Client: The target is an ASCH domain-containing protein from Marinomonas. The site mixes acidic and basic side chains with amides and a few hydrophobic groups. How does a minibinder cover such a surface without stranding its charges?

Target sequence: MKLYRGVKTIPLDEVQENTYLKLPRKPLNSPQKLHEVADEWFEKTFGIRARSQTIFCTPDIKQALQFGKVVEIVPVFSDKSVCFIFSEEVHDFNEAIAEITDIEDSKKIKDWLESKNYTSLMEFSDIPHDFNGEIMLYCKLYRVIKK

Starting binder: SRLDRVLYELLEKIFEVKGLDPEDIEEYVEEMLELFEKHGEGAESKYENLSEEQLEEVIDIMVEMYEDEDEEGGAISPEGIFYAFLFVAYEVSR

This is the structural model for those sequences.
């Protein structure tokens, strides 16, 4: 299994910093309330603000292609804080927009998150081989490998 | 239907600004209609009460969103455009 990400500009083939650790991602083209409630829920559940501090990646090249040029993402594994947050029931987090009838209701957002059985894994090899959805990668450093 | 017309208009404009092959528009419409059916009330509730003028505003906003080439701009896929449509429709409705 390899992890991919679509990018507008391919950086030089070198180690990249996860800049979201210092400048957290703000939602673009998604509801602010969903972002904030989910970020808080992930922090309470796994200790990580998964919507604002992670690199979004996927084993599905077709999913990555939606966002631009596809690169492989490899976290620097000497960092013991690396983890992978995902749900086998969620292919794209934006499914919440289509499934929650009142996207401003914090309780409905939390209920949706709880219903999806999100998982946090520290070992890349523990990710199910057939998983084909979005993974929120928490890391300090990662490598970008040109496809 | 009103939804079909809106989706064709939206996709024609998005495909033009992104330089995409118009032969793929019908496939995108079919997949998006399947997504609307799959999500039922959750999806319908975002746009069902919009006027024709508001739907045109949704289209204009989305075309501008896709024309912008920043790193986290809209995803180019039936699913990506579907989720963006629901978000923009919701924002216009409130």

Consultant: At the start, the binder's helix 5 lies against the target's Asn29 to Pro31 and parts of the stretch from Asp92 to Glu104, while a binder loop reaches target Arg5, Tyr20, Arg25, Gln66 and Phe67. The structures here are models, and every effect on binding is predicted rather than measured.

Client: What does E79K do? The binder's Glu79, in helix 5, has no lasting contact with the target.

Consultant: Computed binding goes down. Lys79 finds no partner either, so direct contacts don't explain the loss.

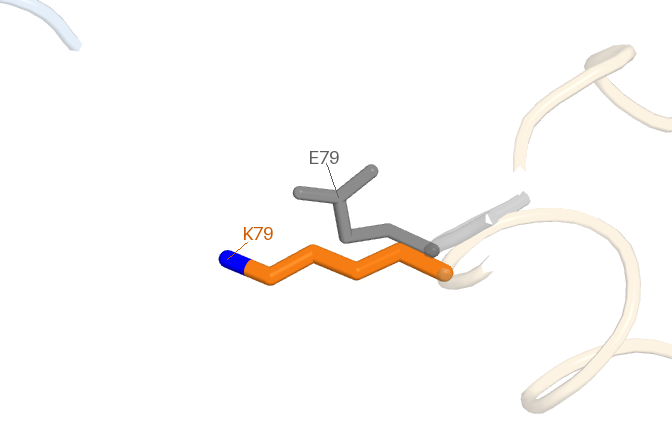
E79K, with no target residue near enough to draw; close-ups show the old side chain in gray, the new one in orange and target residues in blue. Only one of the repeated predictions is pictured each time, with dashes for its possible hydrogen bonds; the discussion ignores those that don't recur across predictions.

Client: And G42A? Gly42, in helix 3, only grazes the target's Ile97, Ala98 and Thr101.

Consultant: Computed binding goes up, making this the best design so far. Ala42 rests against target Glu99, and the binder's Tyr83 gains contact with target Ala98. The methyl probably fills a small gap, and may also steady the helix.

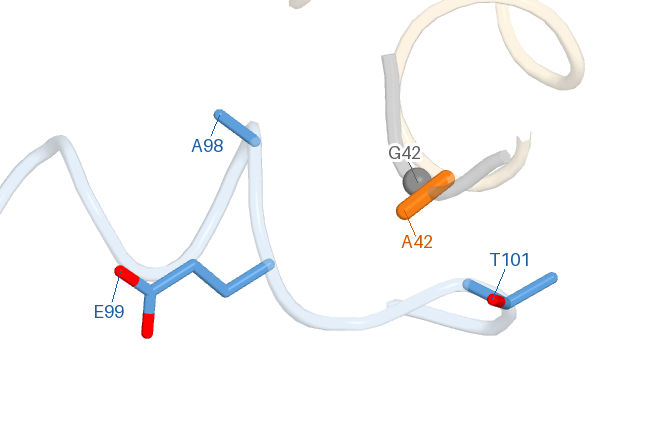
G42A beside target Ala98, Glu99 and Thr101.

Client: With Ala42 kept, what about Y83N? Tyr83, in helix 5, covers target Asp92, Asn94, Glu95 and Ala98.

Consultant: That sends computed binding far down. Asn83 reaches only Asn94, and the binder's Ala42 loses its contact. A short amide apparently cannot replace a broad ring lying across this patch.

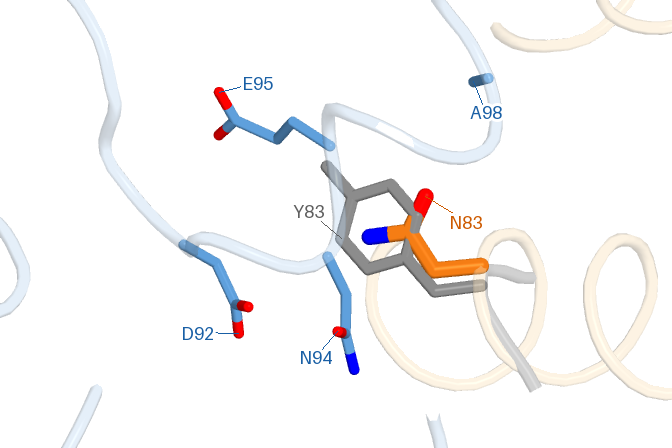
Y83N with target Asp92, Asn94, Glu95 and Ala98.

Client: How about E71Y? In the current model, the loop's Glu71 touches target Val7 and Lys8 and hydrogen-bonds to the Lys8 backbone.

Consultant: Computed binding stays about level, so Glu71 remains. Tyr71 touches and hydrogen-bonds to target Asn29 instead, while the binder's Met65 leaves Asn29 and its Glu72 loses a hydrogen bond to target Tyr20. Gains and losses may cancel.

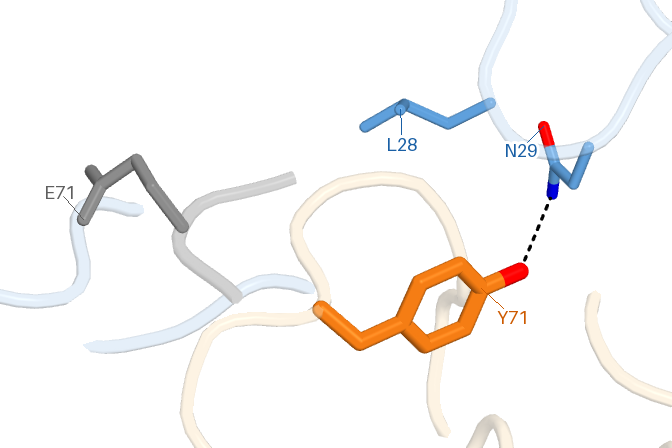
E71Y near target Leu28 and Asn29, with the old binder laid onto the new pose.

Client: What happens with Y90H? Tyr90, in helix 5, meets target Ile103 and Glu104 and hydrogen-bonds to the latter.

Consultant: Up goes computed binding, and His90 joins Ala42 in the best design so far. Histidine keeps the same contacts, so they don't explain the gain. Elsewhere, the binder's Lys46 settles against target Ile97 and its Lys18 no longer sits near target Lys8, which may help, though its Glu91 now approaches the like-charged Glu104.

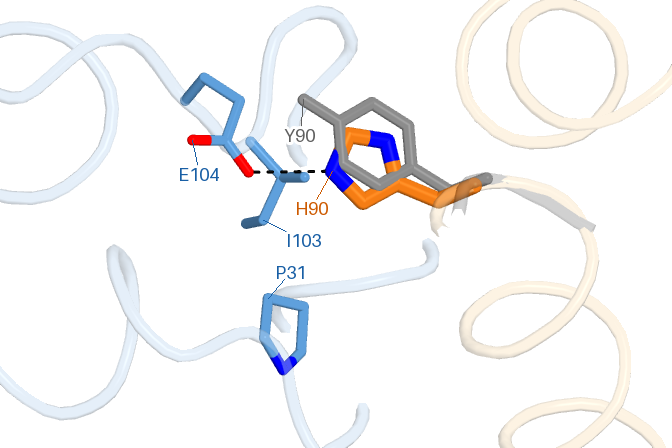
Y90H with target Pro31, Ile103 and Glu104.

Client: And A43Y? Ala43, in helix 3, just brushes target Ala98.

Consultant: This mutant's computed binding goes down. Tyr43 makes no persistent contact, and the binder's Lys46 loses both its packing against target Ile97 and its hydrogen bond to the Ile100 backbone. The bulky ring may disturb how the helix sits.

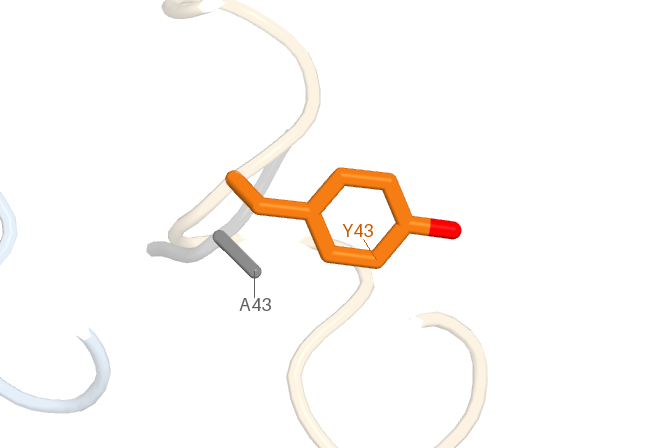
A43Y, with no target residue near enough to draw.

Client: What about L86M? Leu86, in helix 5, sits against target Ile97 and Ala98.

Consultant: Computed binding drops sharply. Met86 keeps Ala98 but loses Ile97. Methionine is hydrophobic too, so the likely trouble is its unbranched, flexible shape.

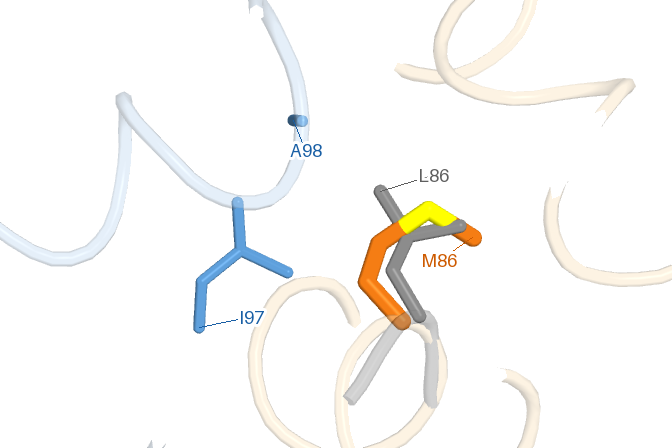
L86M beside target Ile97 and Ala98.

Client: And L86V, replacing that same leucine against Ile97 and Ala98?

Consultant: Here too, computed binding goes far down. Val86 keeps Ile97 but misses Ala98. Valine is shorter and less comfortable in a helix, and of the three side chains, only leucine seems shaped to span both target residues.

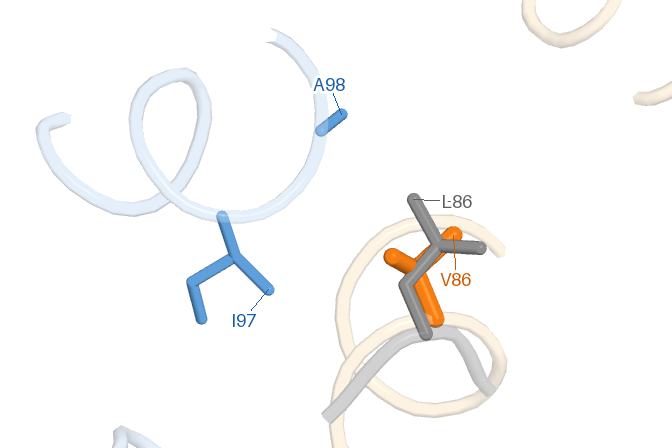
L86V beside target Ile97 and Ala98.

Client: How does I76Y fare? The loop's Ile76 makes a backbone-to-backbone hydrogen bond with target Gln66.

Consultant: It brings computed binding down. Tyr76 hardly reaches Gln66, and the bond is gone. The side chain probably helps hold the loop in shape, which is how swapping it could break a backbone bond.

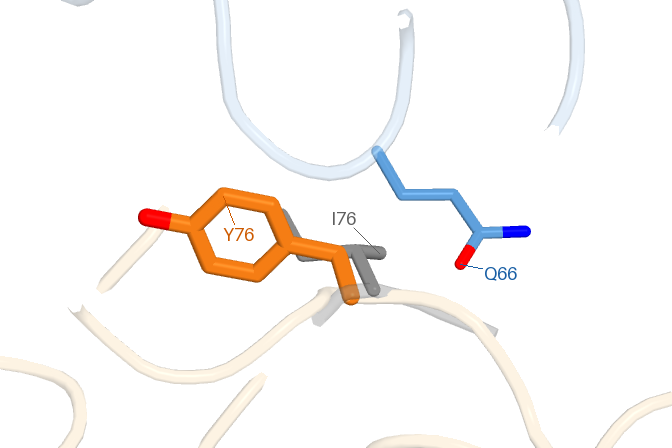
I76Y near target Gln66.

Client: What about A42Q? Ala42 currently touches target Glu99.

Consultant: Computed binding falls. Gln42 still touches Glu99, but the binder's Lys46 comes away from target Ile97. Taken with the glycine result, this suggests room for a methyl but little more.

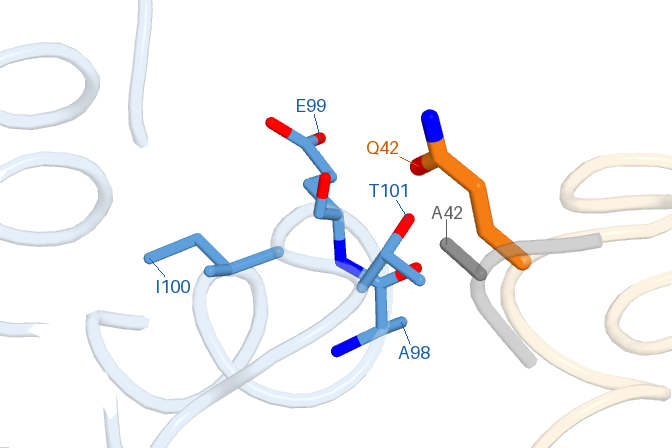
A42Q with target Ala98, Glu99, Ile100 and Thr101.

Client: And E72N? In this model, the loop's Glu72 forms a salt bridge with target Arg5.

Consultant: There is little change in computed binding, and Glu72 stays. Asn72 gives up the bridge but contacts target Leu28 and makes a backbone hydrogen bond with Asn29. Those contacts plausibly compensate, since an exposed salt bridge competes with water and often contributes little.

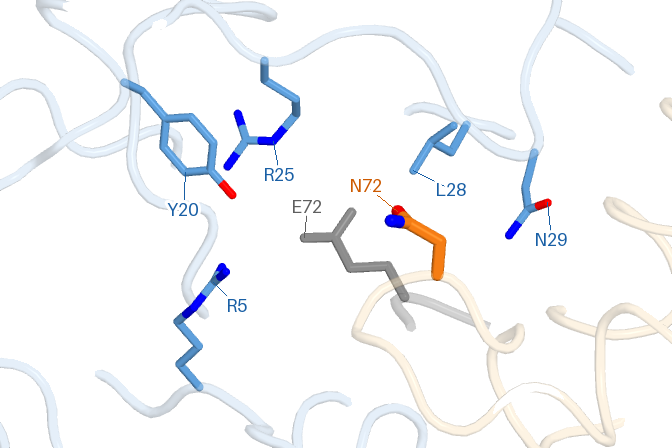
E72N among target Arg5, Tyr20, Arg25, Leu28 and Asn29.

Client: What does G74L do? Gly74, in the same loop, only skims target Asn29 and Gln66.

Consultant: It takes computed binding up, so the best design so far now carries Leu74 with Ala42 and His90. Leu74 lies against target Asn29. It likely adds buried surface, since even a polar residue offers carbon atoms and a flat amide face to lean on.

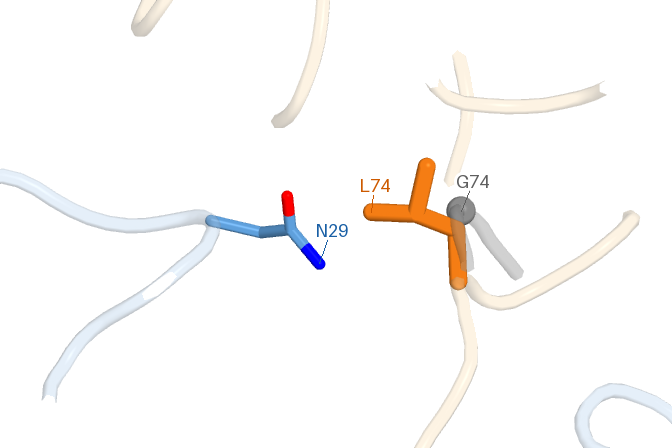
G74L next to target Asn29.

Client: How about F82Y? Phe82, in helix 5, contacts target Ala98.

Consultant: Computed binding holds roughly steady, and Phe82 is retained. Tyr82 makes the same contact, and its hydroxyl finds no target partner, so the ring seems to do the work.

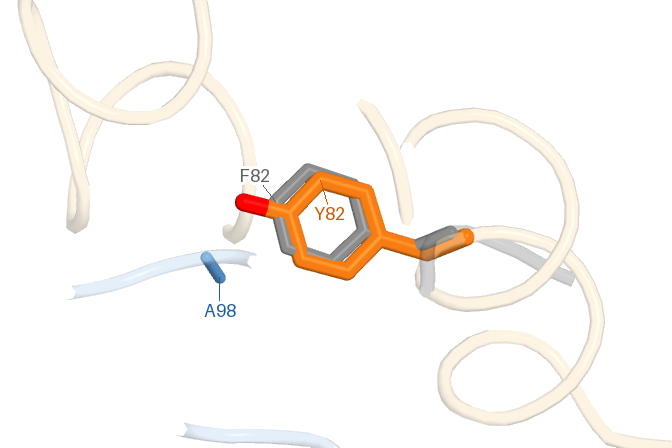
F82Y beside target Ala98.

Client: And Y83W, replacing the tyrosine over target Asp92, Asn94, Glu95 and Ala98?

Consultant: Computed binding is about the same, so Tyr83 stays. Trp83 misses Ala98 but covers the other three. Set against the asparagine mutant, this suggests that a broad aromatic face matters more than tyrosine's hydroxyl.

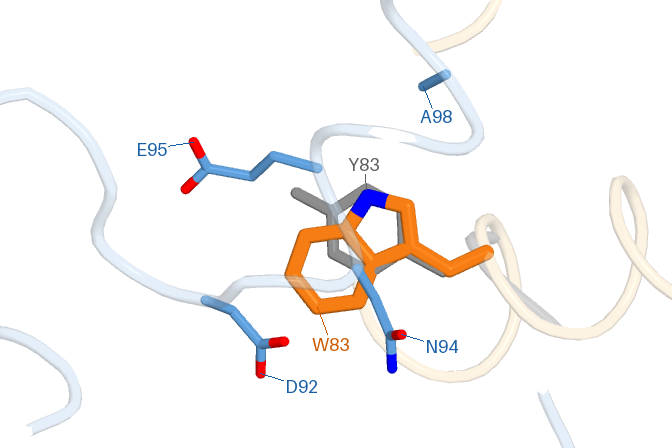
Y83W with target Asp92, Asn94, Glu95 and Ala98.

Client: What about F82L, at the phenylalanine touching target Ala98?

Consultant: With leucine there, computed binding goes down. Leu82 has no stable target contact, and the binder's Lys46 and Leu86 both lose target Ile97. Either ring apparently supplies reach that leucine lacks, and may also support the neighboring packing.

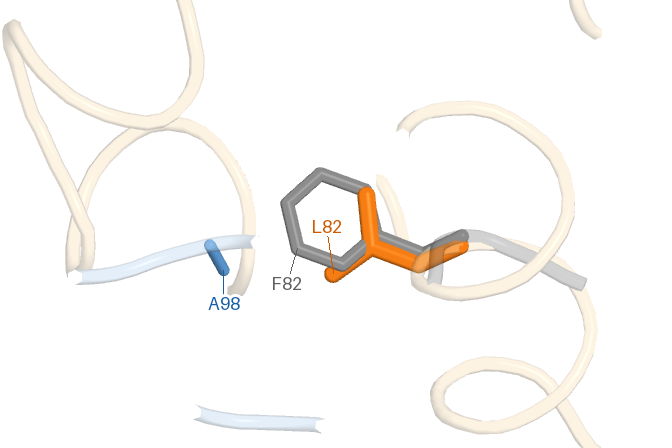
F82L near target Ala98.

Client: And F87H? Phe87, in helix 5, lies along target Asn29, Ser30 and Pro31.

Consultant: Computed binding scarcely moves, so Phe87 is kept. His87 holds all three contacts and adds a hydrogen bond to the Asn29 backbone. That bond may only repay the cost of taking a more polar ring out of water.

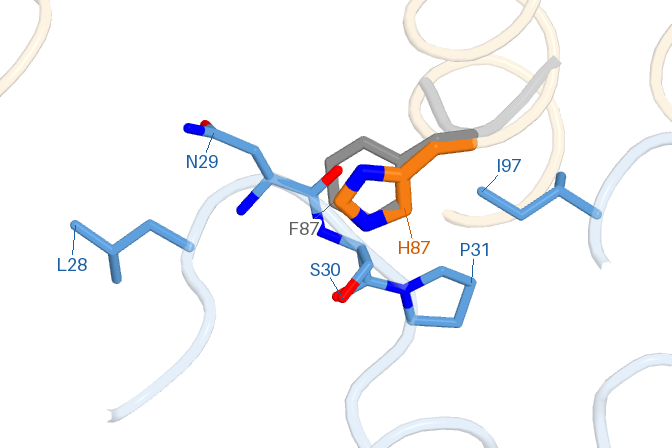
F87H with target Leu28, Asn29, Ser30, Pro31 and Ile97.

Client: Which design comes out best overall?

Consultant: The one carrying G42A/G74L/Y90H. Its computed binding is far above that of the start, and its interface is predicted with confidence.

Final binder: SRLDRVLYELLEKIFEVKGLDPEDIEEYVEEMLELFEKHGEAAESKYENLSEEQLEEVIDIMVEMYEDEDEEGLAISPEGIFYAFLFVAHEVSR

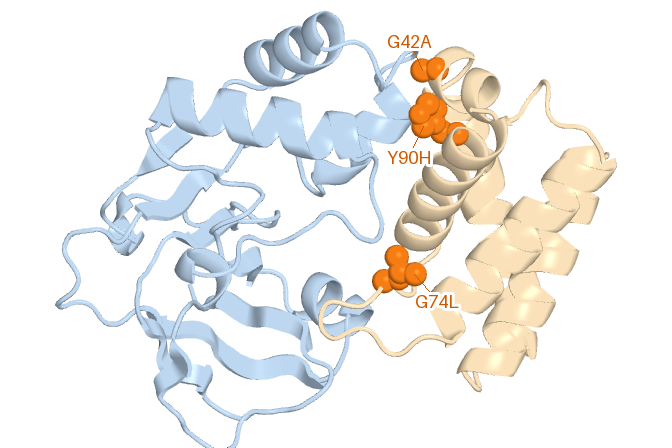
The whole final complex, with the target in pale blue, the binder in pale orange and side chains that differ from the start as orange spheres.

Client: So what does this target want from a binder?

Consultant: The predictions favor closely fitted side chains on helix 5: leucine at 86 spanning target Ile97 and Ala98, tyrosine or tryptophan at 83 over Asp92, Asn94 and Glu95, and phenylalanine or tyrosine at 82 against Ala98. Binder position 87 accepts phenylalanine or histidine, while 90 prefers histidine to tyrosine beside target Ile103 and Glu104.

In helix 3, they favor alanine at 42 and 43, with Lys46 hydrogen-bonded to the target backbone. In the loop, they favor Leu74 against target Asn29 and Ile76 preserving the backbone bond to Gln66, while the charges at 71 and 72 each appear replaceable. They argue against losing the rings at 82 or 83, reshaping Leu86, adding bulk at 42, 43 or 76, and placing lysine at 79.